The binder covers a surface of mostly helices and loops on its target, a gamma-glutamylcyclotransferase family protein from Comamonadaceae. Alanines, leucines and a valine offer nonpolar footing there, with charged side chains nearby. The binder is a helical minibinder of 64 residues.

Target sequence: MTLLFVYGSLKEGYPNAHVNRGRRLPGEYRTAMPYPMHLVESVLPCLFLAPGKGLPVKGQLFEVDDAALAAMDALERIGEPGGYQRVAIDVVPLDAPERPVQAFVYVQDPALLEREGPHPGPIDEYTPEHAKALRW

Starting design: MTRKERERYYKRYLRIMIANLAGYAIAFLLDNFDLSGEEIEIIARGINKGLGEIFDEALKELMS

All structures and binding outcomes here are computed, not measured. Each round mutates the working design, meaning the best binder so far.

## Round 1

Q: Binder Y24 rests against target H18. Does Y to R at position 24 weaken binding?

A: No, predicted binding looks unaffected, and the mutation is not kept. Arginine only grazes H18, while binder I26 gains contact with target A74. The aromatic ring seems dispensable.

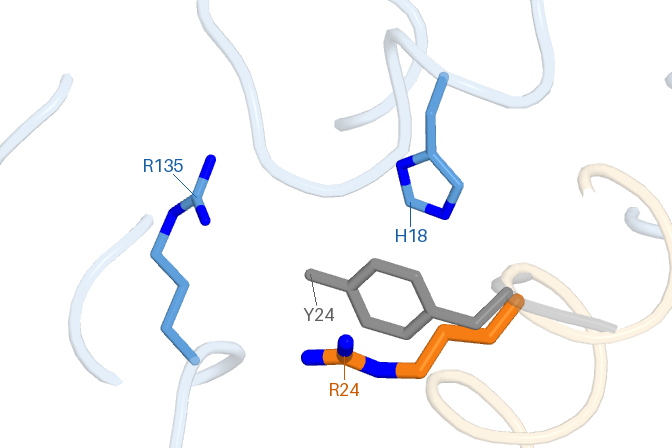
Y to R at position 24, with the old side chain gray, the new one orange, and target H18 and R135 blue. In every panel, a dashed line is a polar contact in that particular model; the text goes by what most predictions agree on, which may be fewer bonds.

## Round 2

Q: Binder A27 sits against target H18, and its backbone hydrogen-bonds to target R21. Would you expect A to I at position 27 to loosen the binder's hold?

A: Yes, the predicted hold loosens, so alanine stays. The binder cannot be placed reliably, which leaves crowding by the branched side chain as only a guess.

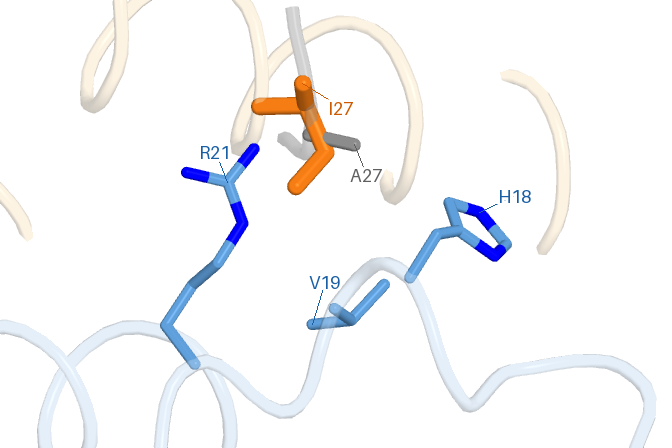
A to I at position 27, with target H18, V19 and R21.

## Round 3

Q: Binder K4 forms a salt bridge with target E116, and binder G37 skims target D66, A67 and A70. Is the effect of K to H at position 4 plus G to H at position 37 positive, negative or null?

A: Null for predicted affinity, and neither is kept. H4 hydrogen-bonds to E116, H37 leans on D66, and binder I26 reaches target A74. These may offset the lost salt bridge, or it may matter little.

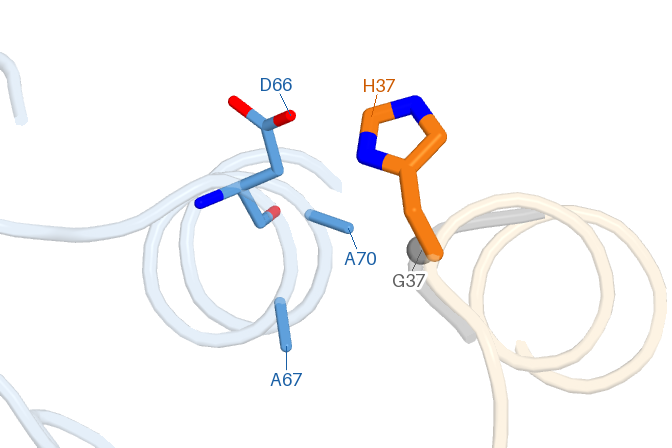
G to H at position 37, with target D66, A67 and A70.

## Round 4

Q: Binder R8 brushes target E116 and G117, while binder N20 touches target W136 and hydrogen-bonds to the backbone of target L134. What is expected from R to A at position 8 with N to I at position 20?

A: Diminished binding is predicted, and both are dropped. No dependable model of the complex emerges. Isoleucine's side chain cannot hydrogen-bond, but either mutation could be responsible.

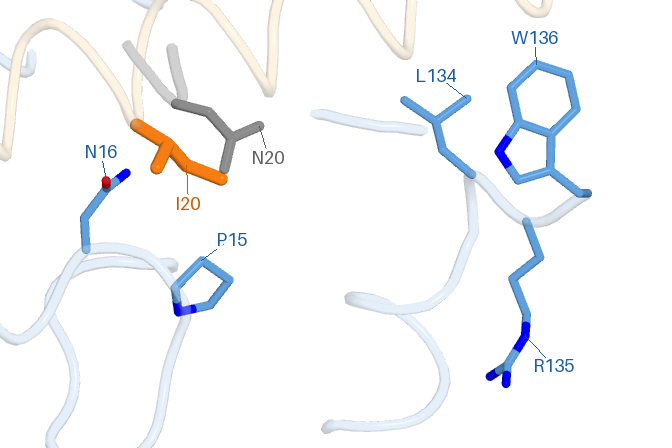
N to I at position 20, with target P15, N16, L134, R135 and W136.

## Round 5

Q: Binder E41 has no lasting contact with the target. Does E to T at position 41 hurt binding?

A: No, it helps predicted binding greatly and enters the working design. Threonine just grazes target A70. Binder I26 gains target A74, while binder R45 loses its bonds to target I78 and E80. These contacts hardly explain the gain, though removing a negative charge near the target's alanines may help.

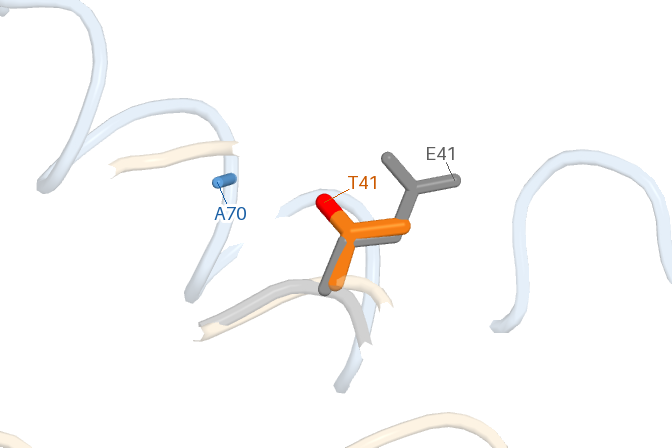
E to T at position 41, with target A70.

## Round 6

Q: Binder I18 makes no stable contact, and binder A19 only brushes target L134. With I to K at position 18 and A to R at position 19, would binding be weaker or stronger?

A: Much stronger, by prediction, and both are carried forward. K18 stays unengaged, but R19 hydrogen-bonds to target S9, lies against target L44 and L75, and forms a salt bridge with target E76. Binder L21 and A27 lose their packing against target W136 and H18, respectively.

Arginine's long stem and charged tip appear to suit this mixed nonpolar and acidic site, although the two mutations are not tested separately.

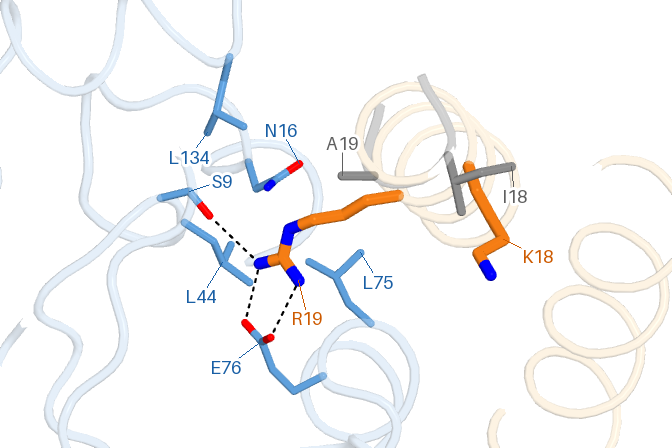
A to R at position 19 and I to K at position 18, with target S9, N16, L44, L75, E76 and L134.

## Round 7

Q: Binder I16 nestles against target V43 and L134, and binder T41 grazes target A70. Does I to G at position 16 with T to V at position 41 weaken binding?

A: Yes, predicted binding weakens, and neither is kept. G16 loses V43 and scarcely reaches L134, while V41 still grazes A70. New hydrogen bonds from binder R19 and N20 to target N16 do not compensate. Lost nonpolar packing and glycine's tendency to destabilize helices are plausible causes, though valine may contribute.

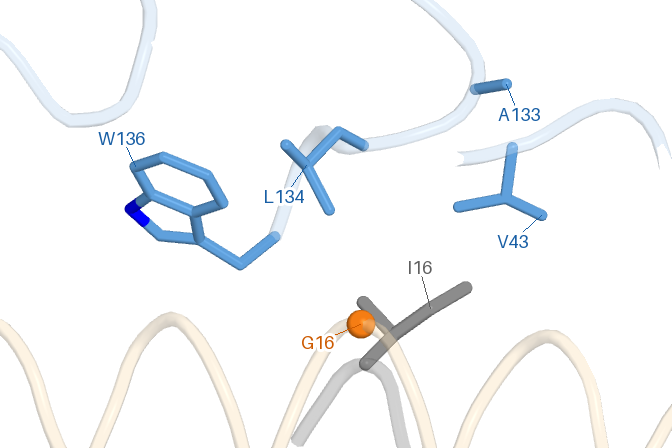
I to G at position 16, with target V43, A133, L134 and W136.

## Round 8

Q: Binder K4 pairs with the oppositely charged target E116. Would you expect K to E at position 4 to loosen the hold?

A: No, the modelled hold is about the same, and lysine stays. Glutamate puts a like charge near E116, and binder M17 loses target W136, so these contacts seem to contribute little.

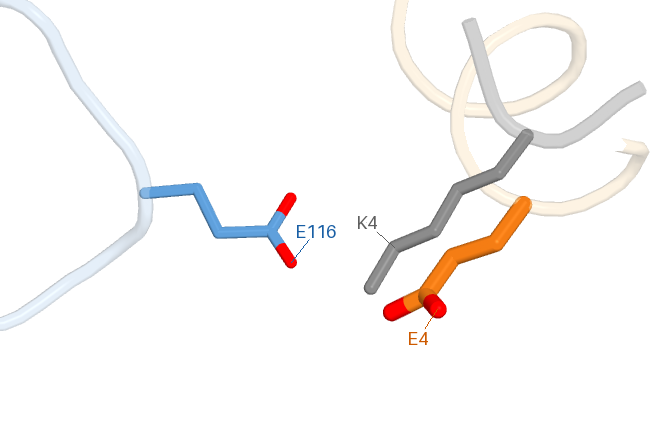
K to E at position 4, with target E116.

## Round 9

Q: Binder N20 now simply rests on target W136. Is the effect of N to I at position 20 alone positive, negative or null?

A: Negative for predicted affinity, so asparagine stays. Isoleucine finds no stable contact, binder M17 loses W136, and binder R19 loses target L44. The branched side chain may disturb its neighbors' fit.

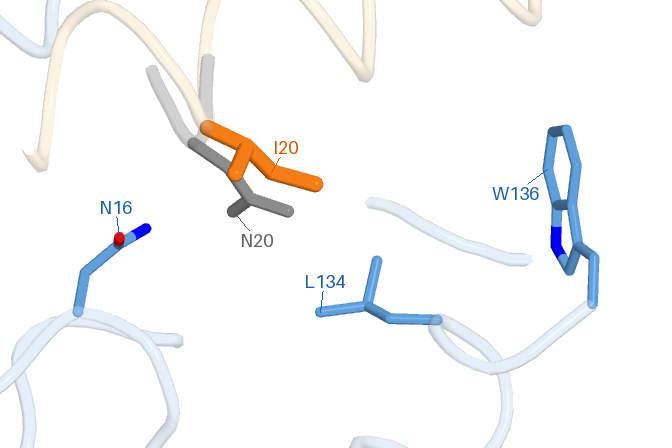
N to I at position 20, with target N16, L134 and W136.

## Round 10

Q: Binder R19 engages target S9, L44, L75 and E76, while binder L30 lies against target R21 and A71. What is expected from R to K at position 19 with L to V at position 30?

A: Predicted binding falls sharply, and both are dropped. K19 keeps L75 and the E76 salt bridge but loses S9 and L44, and V30 loses A71. Binder K4 also loses target E116, while binder R15 gains target L44 and binder A27 regains target H18. Both replacements probably lack the reach of the originals, but their effects cannot be separated.

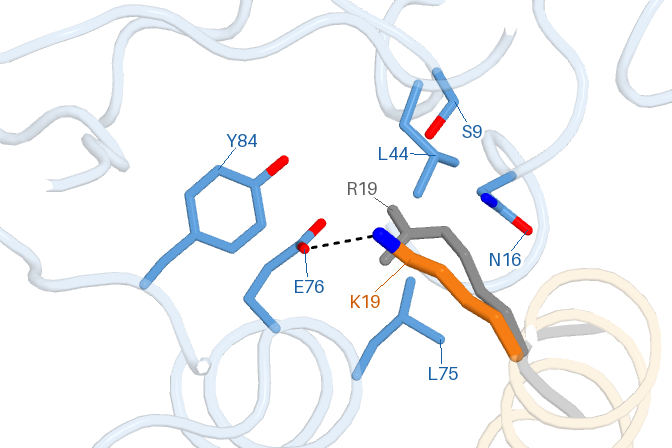
R to K at position 19, with target S9, N16, L44, L75, E76 and Y84.

## Round 11

Q: Binder G52 has no consistent partner on the target. Does G to D at position 52 hurt binding?

A: No, it improves predicted binding and joins the working design. Aspartate forms a salt bridge with target R77. Binder R19 adds a hydrogen bond to the backbone of target L75, and binder A27 regains target H18.

These gains apparently outweigh the loss of binder K4's salt bridge and the like charges brought together: D52 near target E80, and binder K18 near target R77. Replacing glycine may also steady the helix.

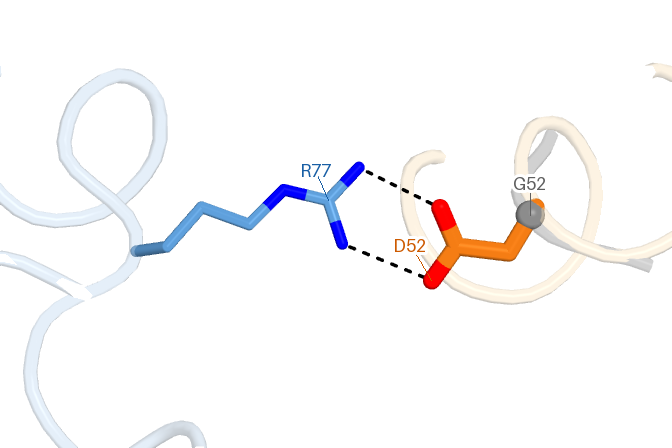
G to D at position 52, with target R77.

## Round 12

Q: Binder Y13 makes no persistent target contact. Would Y to N at position 13 make binding weaker or stronger?

A: Probably neither, as the predictions are roughly equal, and tyrosine stays. Asparagine is also unengaged, which likely explains the tolerance.

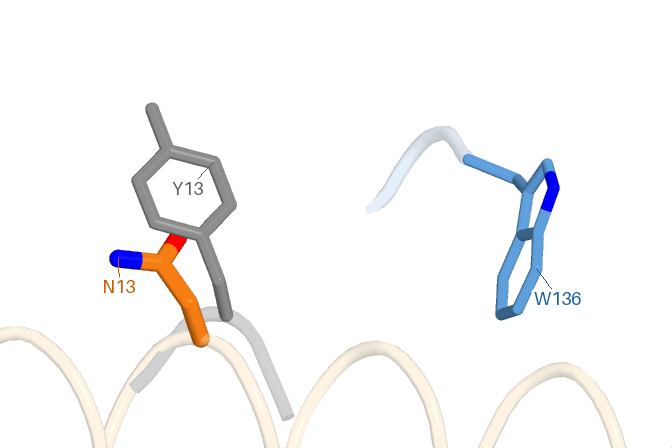
Y to N at position 13, with target W136.

## Round 13

Q: Binder Y13 is unengaged, while binder A27 meets target H18 and, through its backbone, target R21. Does Y to F at position 13 with A to I at position 27 weaken binding?

A: Yes, computed binding weakens, and neither is kept. F13 reaches target W136, and I27 presses on target H18, V19 and R21 but lacks the backbone hydrogen bond. Binder I16 and L30 gain contacts, yet binder R19 loses target S9 and binder I40 loses target A71. As in round 2, bulk at position 27 is the suspect.

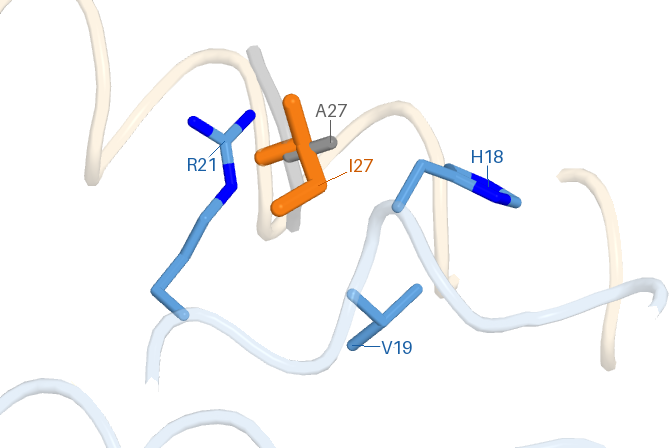
A to I at position 27, with target H18, V19 and R21.

## Round 14

Q: Binder Y24 still leans on target H18. Would you expect Y to R at position 24 to loosen the current working design's hold?

A: No, the predicted hold is essentially unchanged, and tyrosine stays. Arginine again only skims H18, suggesting that close packing here is optional.

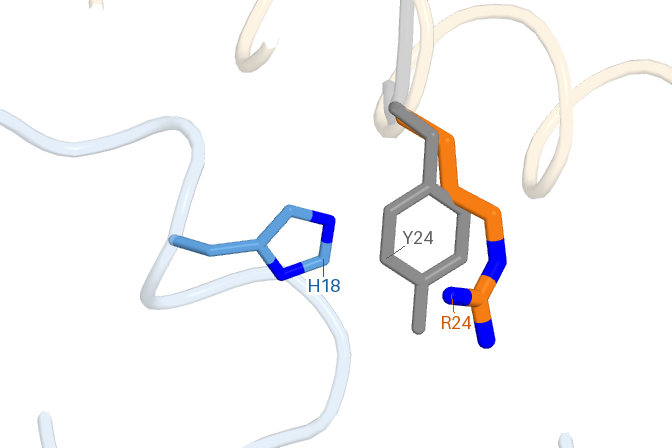
Y to R at position 24, with target H18.

## Round 15

Q: Binder Y24 touches target H18. Binder N48 lies against target R77 and hydrogen-bonds to it and to the backbone of target A74. Is the effect of Y to K at position 24 plus N to F at position 48 positive, negative or null?

A: Null in the predictions, and neither is kept. K24 hardly reaches H18, while F48 rests on target L75 and R77. Nonpolar packing may make up for the lost hydrogen bonds.

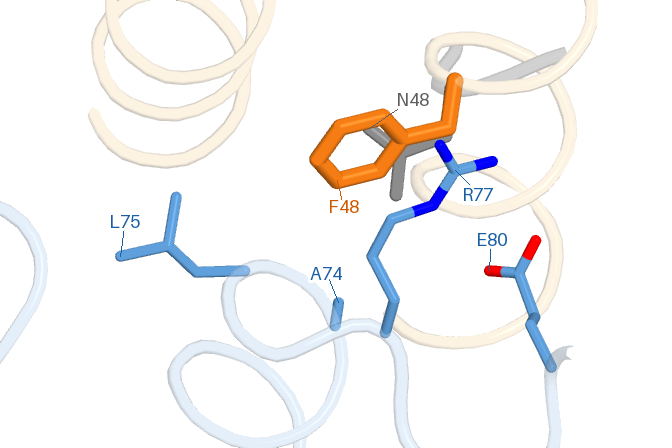
N to F at position 48, with target A74, L75, R77 and E80.

## Round 16

Q: Binder I40 covers target A67, A70 and A71. What is the expected outcome of I to K at position 40?

A: Greatly diminished binding is predicted, so isoleucine stays. Lysine holds no stable contact, and binder R19 loses its hydrogen bond to the backbone of target L75. The alanines' methyl groups offer a charge no partner, which probably explains the loss.

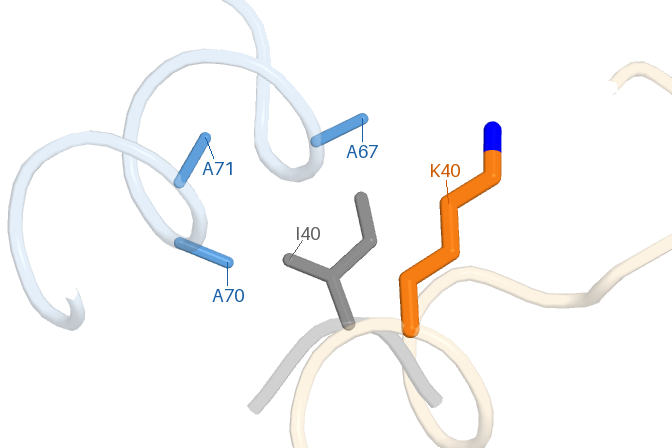
I to K at position 40, with target A67, A70 and A71.

## What the target wants

The best design comes from round 11 and is predicted to bind far better than the start. It carries I to K at position 18, A to R at position 19, E to T at position 41 and G to D at position 52.

Final design: MTRKERERYYKRYLRIMKRNLAGYAIAFLLDNFDLSGEEITIIARGINKGLDEIFDEALKELMS

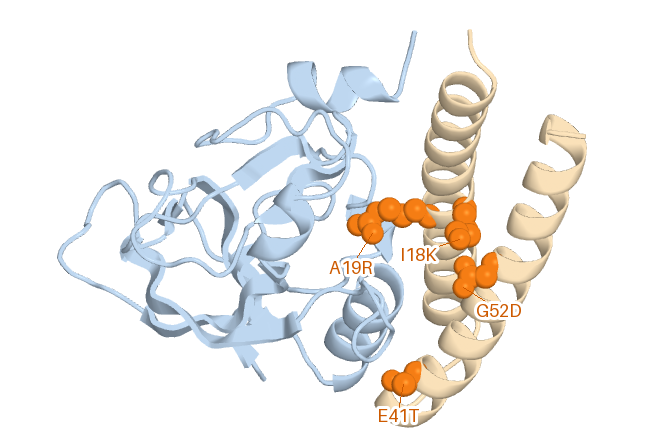
The final complex, with the target pale blue, the binder pale orange, and side chains that differ from the start as orange spheres.

The predictions favor nonpolar side chains over target A67, A70, A71, A74 and L75, supplied by binder I40 together with I26 and L30. Binder I16 similarly covers target V43 and L134. They also favor arginine at position 19, reaching target S9, L44, L75 and E76, and aspartate at 52, facing target R77. The evidence for positions 16, 19 and 30 comes from paired mutations. Binder I26 is untested, as are the salt bridges from binder R15 and D31 to target E41 and R21.

Binder positions 4, 13, 24, 37 and 48 appear tolerant of change. Elsewhere, the predictions favor a small alanine at 27, asparagine at 20 and threonine at 41. They argue against isoleucine at 20 or 27, glutamate at 41, lysine at 40 and, less certainly, shorter side chains at 16, 19 and 30.